Q: The target is a gamma-butyrobetaine hydroxylase-like N-terminal domain-containing protein from Planctomycetota.

Target sequence: MPTADPTDIFEASPSELGITWKDGHRSVYSLHHLRISCPCATCNDLRGKYGPLVINRDTIRLKGVEPTGRYALQLLWNDGHQTGIYAWEFLREICSCPECAKKGAAKS

Starting nanobody, numbered sequentially: EVKLVESGGGLVQPGGSLRLSCAASGSITSIYVMGWYRQTPGKQRDLVADIRLLDITNYGDSVKGRFTISRDNTKNTVYLQMNSLKPEDTAVYYCYGVDLYLNKYWGQGTQVTVSS

The predicted pose of the binder on its target:
Amino acid sequence: MPTADPTDIFEASPSELGITWKDGHRSVYSLHHLRISCPCATCNDLRGKYGPLVINRDTIRLKGVEPTGRYALQLLWNDGHQTGIYAWEFLREICSCPECAKKGAAKS
Amino acid sequence: EVKLVESGGGLVQPGGSLRLSCAASGSITSIYVMGWYRQTPGKQRDLVADIRLLDITNYGDSVKGRFTISRDNTKNTVYLQMNSLKPEDTAVYYCYGVDLYLNKYWGQGTQVTVSS
Repeated sequence: MPTADPTDIFEASPSELGITWKDGHRSVYSLHHLRISCPCATCNDLRGKYGPLVINRDTIRLKGVEPTGRYALQLLWNDGHQTGIYAWEFLREICSCPECAKKGAAKS
Repeated sequence: EVKLVESGGGLVQPGGSLRLSCAASGSITSIYVMGWYRQTPGKQRDLVADIRLLDITNYGDSVKGRFTISRDNTKNTVYLQMNSLKPEDTAVYYCYGVDLYLNKYWGQGTQVTVSS
């Protein structure tokens, strides 16, 4: 399994966050994808009760991006949501590039 | 090893301006926070300004409106434009950086003296 060691975090576009990894892989995430994937307990409960989160793709934006705990990234959203702690390994797992999407489909 | 190299300090009259620069080198990972603290003898270092991911800036209350932090396109150099300088701005100014793994780096400091 490749390790999830980031080397850079950048704004890929106004609606996309990018991460480069030590192994040379480059991930680009839509902000909508990141928001609907939030791993916090509240979002997990909502998914369990109501299915996939409903988030407006056109208006969701980041207010802040803060590395935390040496192993994770906290995302602060313009909808006031800030409880999501995205482990580097989790971010690598939800990468939606064609190569990573193939691996994700195999796991499901 | 990460090094932060400061320049631009000096002596200036009240009301004058200075521009500080800090360049980061040697980092394998990006320095996601860069900025400036200042210290007078016998006191703790106080935040002057920093710039974070998404170019979010923070300023100490005593410098808001007078100081401006900015960063070059490569994200390796940060600048502090200091206008309307006052004697109470006299201090050693330290460049400060934090990388993605929360390692902290300090420059050696540059003296800013505001005196007639």

A: All structures and binding effects here are predictions from modelled interfaces, not measurements.

Q: What does R52H+L102W+N103W do to the nanobody? Its CDR2 residue R52 forms a salt bridge with target E66. In CDR3, L102 lies along target P67 through R70, and N103 hydrogen-bonds to that arginine.

A: It is predicted to impair binding severely, so the starting design remains the running best. No reliable bound arrangement emerges. Losing the charge pair or crowding the target loop with tryptophans could be responsible.

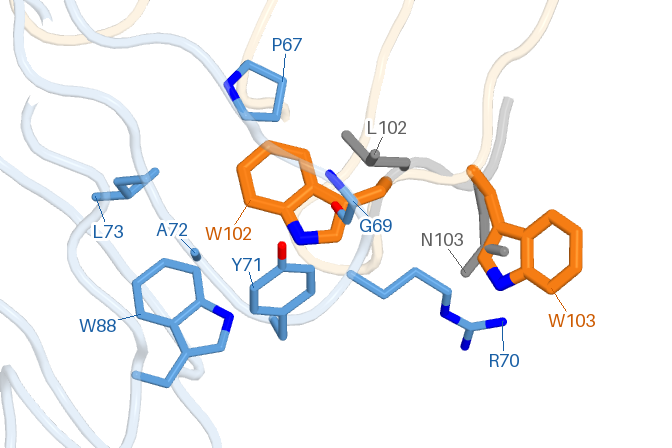
L102W+N103W near target P67, G69 and R70, with old side chains gray, new ones orange and target residues blue. Throughout, dashed lines are the polar contacts of just the one model drawn; a bond that most other predictions lack is treated as absent in the text.

Q: What about I28V+Y32R+Y101R? In CDR1, I28 grazes target T7 and Y32 rests on target P67. In CDR3, Y101 sits against target P6 and hydrogen-bonds to its backbone, while its own backbone bonds to target R70.

A: This is predicted to be strongly deleterious. The complex is too uncertain to read contacts from, but replacing aromatic rings with flexible, charged chains plausibly suits the target's prolines poorly.

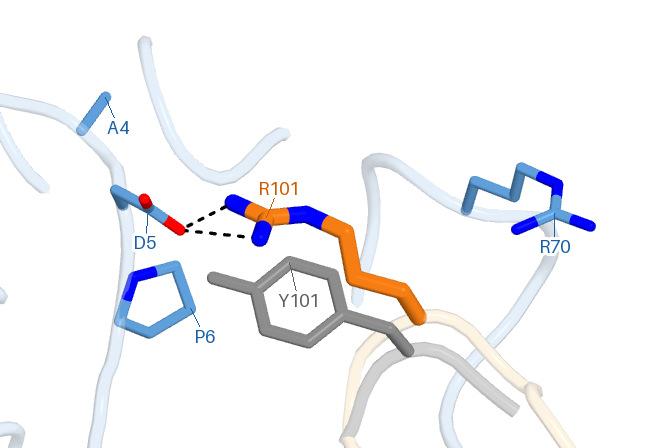
Y101R beside target D5, P6 and R70.

Q: And T29I alone, where the CDR1 threonine leans on target T7?

A: It is predicted to improve binding and joins the running best. I29 meets the same target residue, and its larger, nonpolar side chain may cover that threonine's methyl group better.

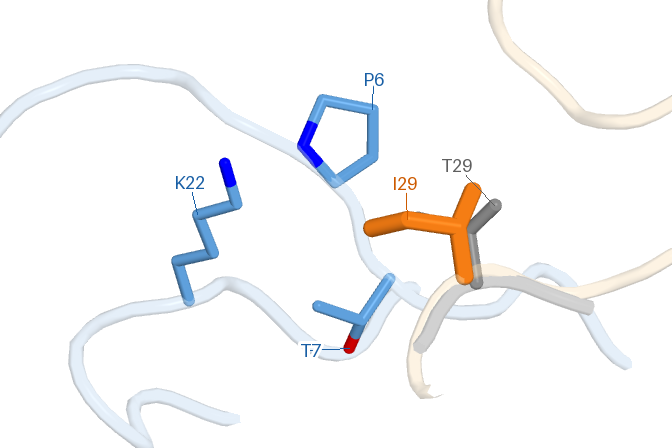
T29I with target P6, T7 and K22.

Q: How does Y101W fare, replacing the tyrosine that engages target P6 and R70?

A: The edit is predicted to be deleterious. W101 keeps the backbone bond and lies against target D5 and R70, but gives up P6. Binder I29 also loses target T7, and L102 loses target P67. Tryptophan lacks tyrosine's hydroxyl, and its bulk probably shifts the neighbouring residues.

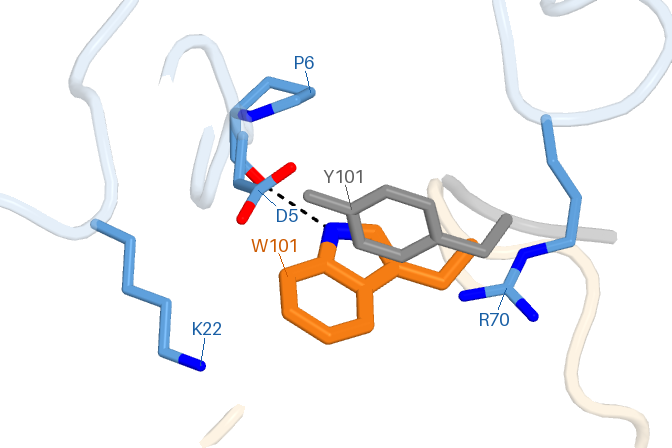
Y101W among target D5, P6 and R70.

Q: What happens with I28D+I29S+Y101L? Binder I28 brushes target T7, I29 presses against it, and Y101 holds target P6 and R70.

A: Binding is predicted to be greatly impaired. D28 settles against target T7 as S29 withdraws, and L101 retains only the backbone bond to target R70. Binder L100 and L102 lose target T7 and R70, respectively. The missing tyrosine is a likely cause, though the edits cannot be separated.

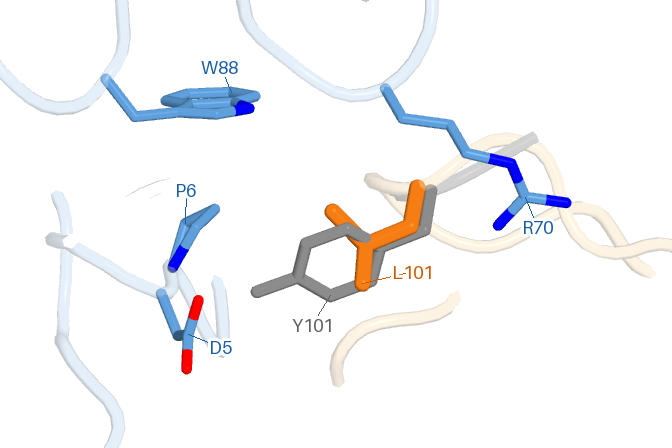
Y101L with target D5, P6, R70 and W88.

Q: And I56T+Y101H+L102G? I56 in CDR2 skims target K63 and G64, while Y101 and L102 cover target P6 and P67 through R70.

A: The combination is predicted to be highly deleterious. T56 only skims target K63, H101 trades the tyrosine's contacts for a hydrogen bond to target D5, and G102 has no stable partner. I29 also slips off target T7. The smaller residues probably leave CDR3 too little grip.

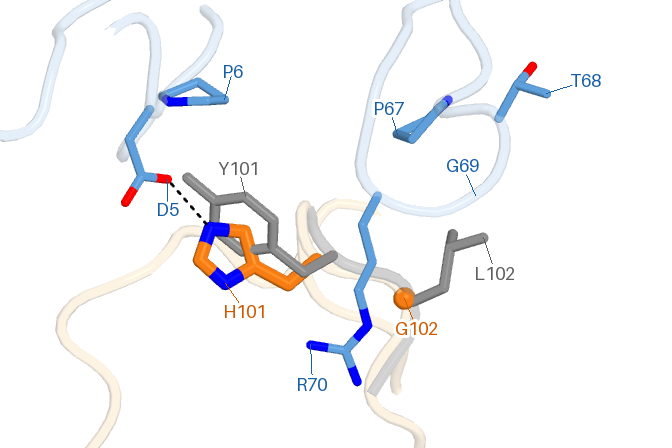
Y101H+L102G near target D5, P6 and P67 through R70.

Q: What of Y32R+L53I+L102F? Y32 touches target P67, L53 in CDR2 nestles against target I9 and V65, and L102 follows target P67 through R70.

A: These edits are predicted to impair binding heavily. The nanobody has no dependable placement, so contacts cannot explain the result.

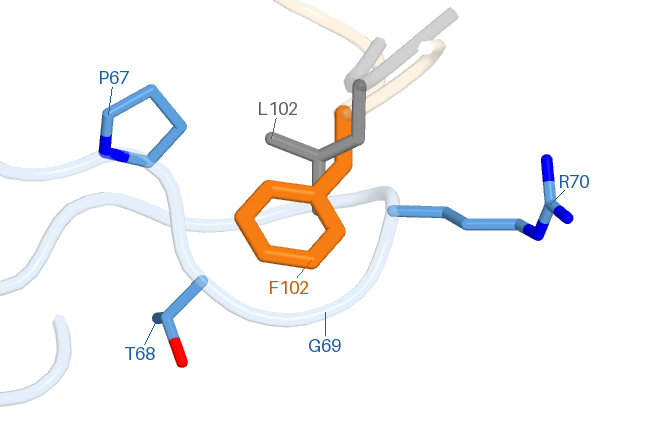
L102F beside target P67, T68, G69 and R70.

Q: How does Y32I+L53Q+L102Q do, starting from those same contacts?

A: It is predicted to be strongly deleterious too. I32 keeps target P67 and Q102 bonds to the backbone of target G69, but Q53 only grazes target I9, F10 and V65, and binder R52 loses its salt bridge. New contacts from L100 to target W88 and Y101 to target R70 do not compensate. A polar amide may be a poor match for the hydrophobic patch under binder position 53.

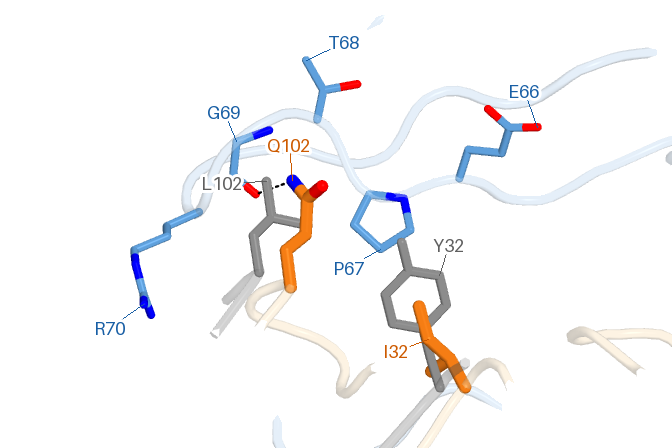
L102Q+Y32I along target E66 through R70.

Q: What about I28D+I29T+I56V? I29 rests on target T7, I28 just reaches it, and I56 skims target K63 and G64.

A: This trial is predicted to be neutral, so the running best still carries only T29I. T29 holds target T7, while D28 and V56 stay peripheral. L53 gains target P67 and L54 gains target G64, which may offset giving up isoleucine at binder position 29.

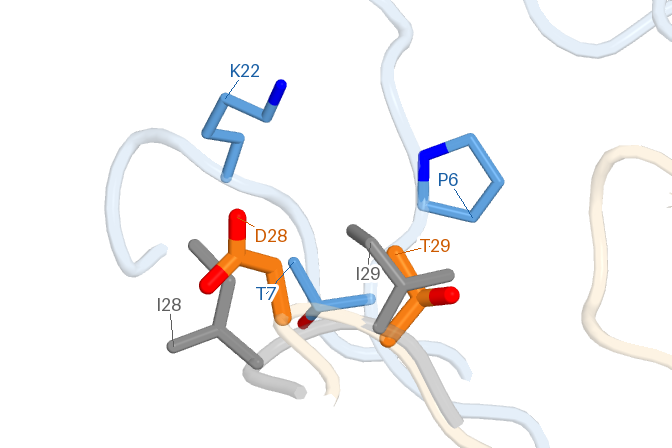
I29T+I28D near target P6, T7 and K22.

Q: How does I28L+Y101I+L102F turn out? Binder I28 grazes target T7, Y101 bonds to target P6 and R70, and L102 lies along target P67 through R70.

A: The trial is predicted to impair binding greatly. L28 still grazes target T7, I101 only brushes target P6, G69 and R70, and F102 keeps just target G69. Binder I29 and L100 both lose target T7. Losing the tyrosine's hydrogen bonds and setting a rigid ring against the target loop probably unseats CDR3.

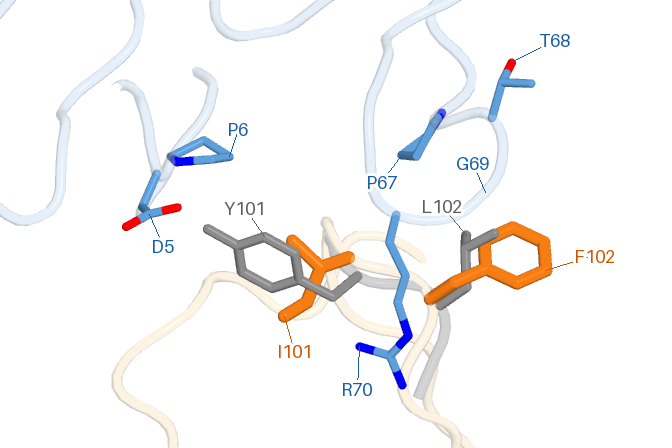
L102F+Y101I near target D5, P6 and P67 through R70.

Q: And I28Y+S30D+I56W? Both isoleucines sit at the interface rim. S30 in CDR1 bonds backbone to backbone with target T7, and both touches and hydrogen-bonds to target D8.

A: Binding is predicted to be severely impaired, with no trustworthy structure for the complex. D30 might repel target D8, although the bulky aromatics could also interfere.

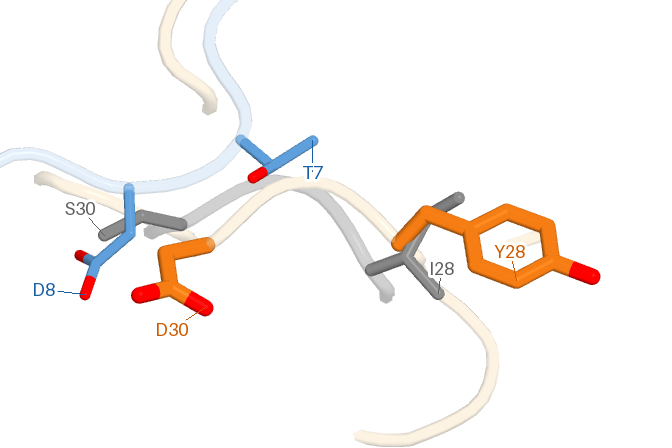
S30D+I28Y with target T7 and D8.

Q: What does N103D do, given the asparagine's hydrogen bond to target R70?

A: It is predicted to be neutral and is not kept. D103 forms a salt bridge with target R70, but the cost of stripping water from the charges may cancel the attraction.

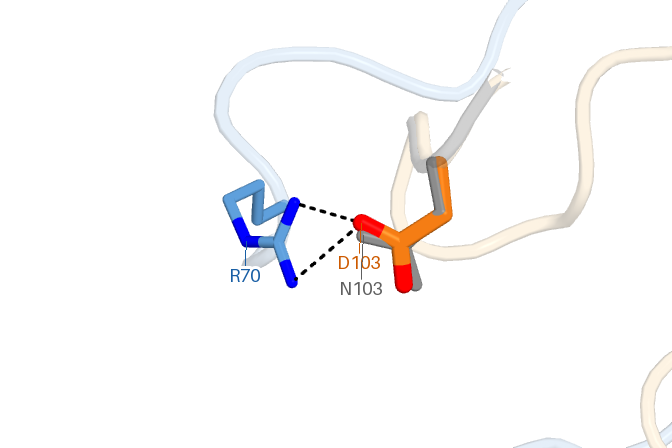
N103D beside target R70.

Q: And L100I+L102N+N103D? L100 in CDR3 spans target P6 through I9, L102 lies along target P67 through R70, and N103 bonds to target R70.

A: Together they are predicted to be beneficial, and all enter the running best. I100 contacts target P6, T7, I9 and P67, N102 hydrogen-bonds to the backbone of target P67 and G69, and D103 pairs with target R70. A short amide seems well suited to that exposed backbone. Since N103D alone is neutral, the gain probably involves the other edits, but neither is isolated.

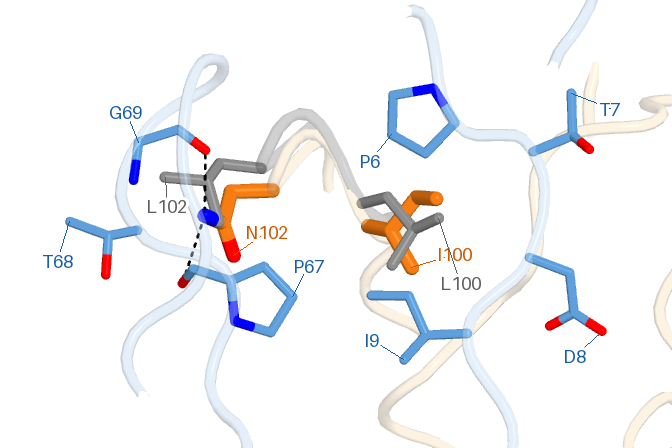
L100I+L102N with target P6 through I9 and P67 through G69.

Q: What follows from I29T+Y32R+L53F? I29 meets target T7, Y32 meets target P67, and L53 covers target I9 and V65.

A: The set is predicted to impair binding sharply. T29 only brushes target P6 and T7, R32 stays on P67, and F53 additionally reaches target F10 and L17. However, L54 loses target V65, and I100 and N102 lose their hold on target P67. The larger ring may wedge its neighbours away.

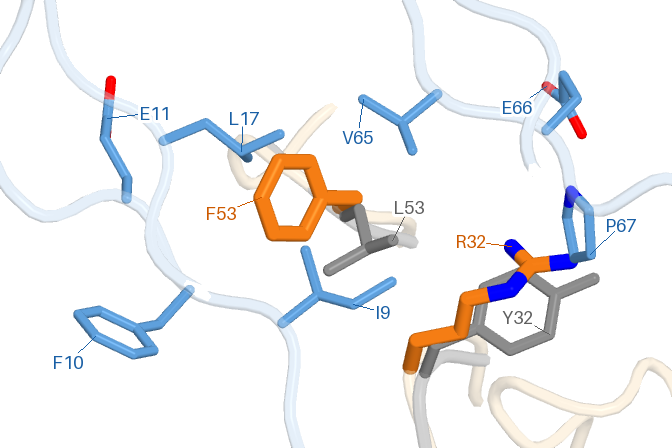
L53F+Y32R among target I9, F10, L17, V65 and P67.

Q: How about I29W+S30L+Y101D? These binder residues engage target T7, D8, P6 and R70 through packing and hydrogen bonds.

A: It is predicted to be very deleterious. No convincing binding mode remains, perhaps because CDR1 and CDR3 are disturbed together.

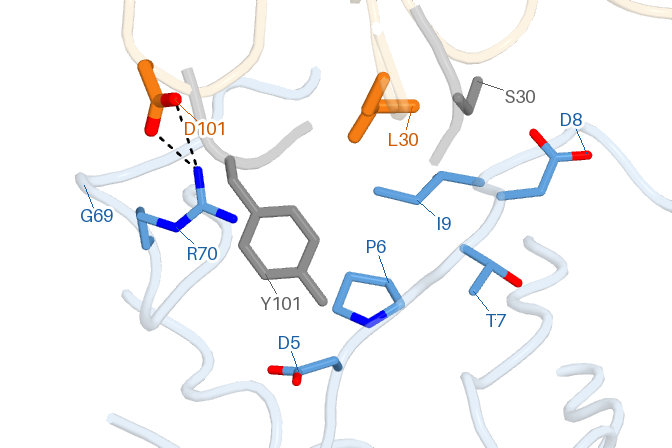
S30L+Y101D near target D5 through I9 and R70.

Q: And I28D+S30G+V33L, all in CDR1? I28 now rests against target T7, S30 bonds to target T7 and D8, and V33 has no lasting target contact.

A: This is predicted to improve binding and becomes the running best. G30 keeps the backbone bond to target T7 but releases D8, D28 grazes T7, and L33 stays off the target. The contacts do not explain the gain. Glycine might ease the backbone pairing, or L33 might support the loop internally.

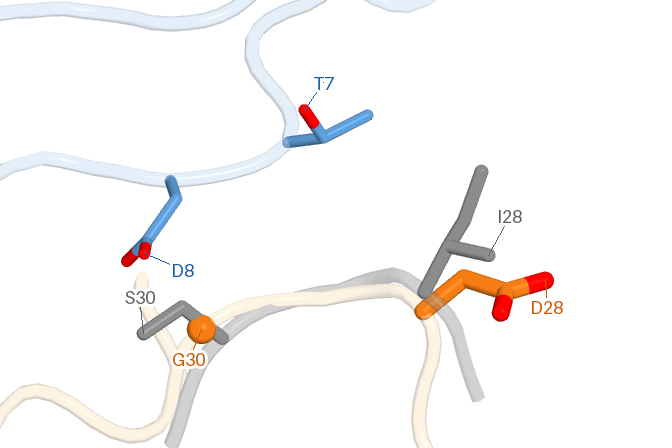
S30G+I28D beside target T7 and D8.

Q: What does D28N+Y32F+L53S do? D28 is lightly against target T7, Y32 sits on target P67, and L53 covers target I9 and V65.

A: It is predicted to be strongly deleterious. N28 stays peripheral, and F32 spreads over target I9 and V65 through P67, but S53 disengages. N102 now leans on target P67 without its bonds to the target backbone, and Y101 loses its bond to target R70. Removing the leucine may let the ring move inward and displace CDR3.

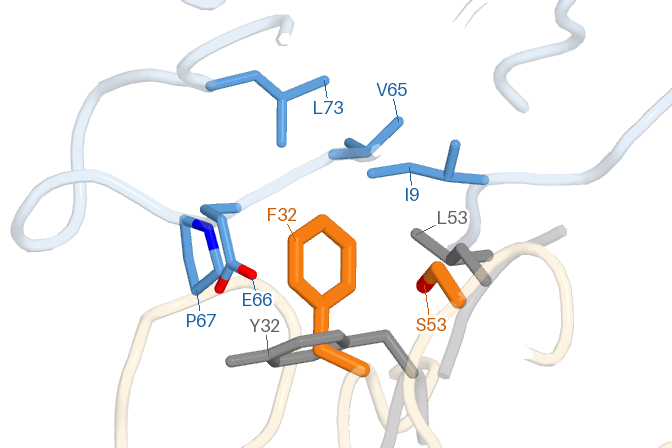
Y32F+L53S with target I9, V65, E66 and P67.

Q: What about restoring starting residues with I29T+I100L+N102L? I29 touches target T7, I100 now spans target P6 through I9, and N102 bonds to target P67 and G69.

A: The reversal is predicted to impair binding greatly. T29 loosens, L100 keeps only target P6 and I9, and L102 lies on target P67 through G69 without hydrogen bonds. L53 gains target P67, but G30 loses its bond to target T7. This suggests that the replaced residues jointly support the bonds to the target backbone.

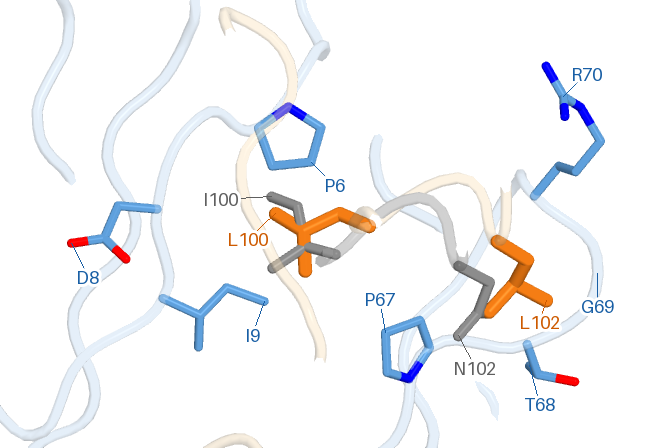
I100L+N102L near target P6, I9 and P67 through R70.

Q: And G30N+L54R+N102T? G30 pairs with target T7, L54 in CDR2 contacts target E11, L62 and V65, and N102 bonds to target P67 and G69.

A: These are predicted to be highly deleterious. N30 keeps the backbone pairing and adds a bond to target D8, and R54 forms a salt bridge with target E11. Yet R54 leaves target L62 and V65, T102 merely touches its partners, and I29 loses target T7. The new polar contacts apparently cannot repay the lost packing and backbone bonds.

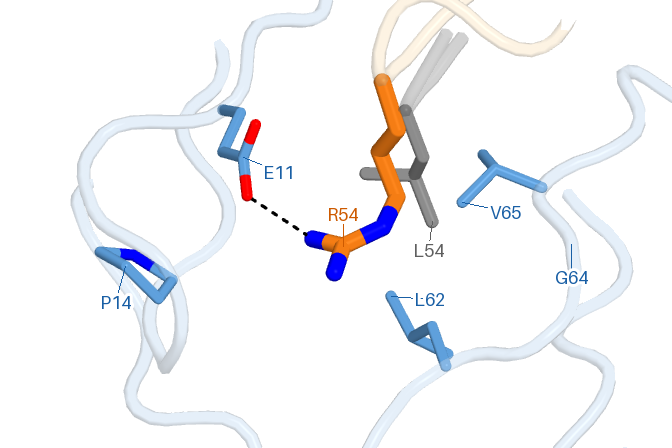
L54R among target E11, L62 and V65.

Q: Which design is best overall?

A: It carries I28D+T29I+S30G+V33L+L100I+L102N+N103D, which together are predicted to improve binding greatly over the start, with a confidently modelled interface.

Its sequence: EVKLVESGGGLVQPGGSLRLSCAASGSDIGIYLMGWYRQTPGKQRDLVADIRLLDITNYGDSVKGRFTISRDNTKNTVYLQMNSLKPEDTAVYYCYGVDIYNDKYWGQGTQVTVSS

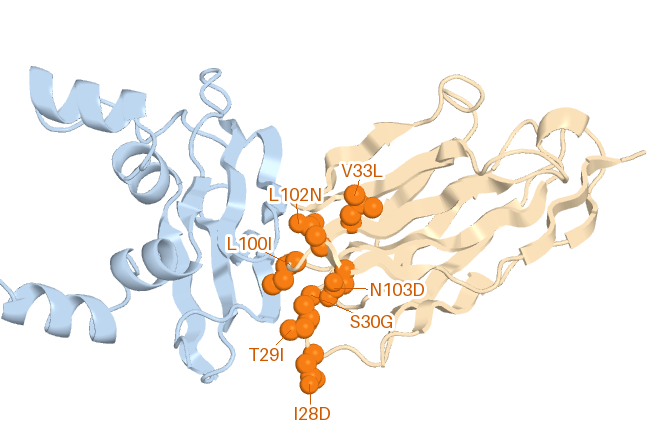
The whole final complex, with the target pale blue, the binder pale orange and side chains that differ from the start as orange spheres.

Q: What does this target want from a binder?

A: The predictions favor compact hydrophobic packing combined with hydrogen bonds to the target backbone. Along target P6 through I9, that means isoleucine at binder positions 29 and 100, glycine at 30 with its backbone paired, and tyrosine at 101. Binder leucines 53 and 54 suit the patch of target I9, L62 and V65. Along target E66 through R70, the favored binder has R52 for the salt bridge, Y32 on the proline, N102 for the backbone, and either aspartate or asparagine at 103. Binder positions 28 and 56 appear more tolerant.

The predictions disfavor replacing binder Y101, placing aromatics at 102, making 53 or 54 polar, or putting arginine at 32. Apart from the single edits at 29, 101 and 103, these preferences are inferred from combined edits and are less certain.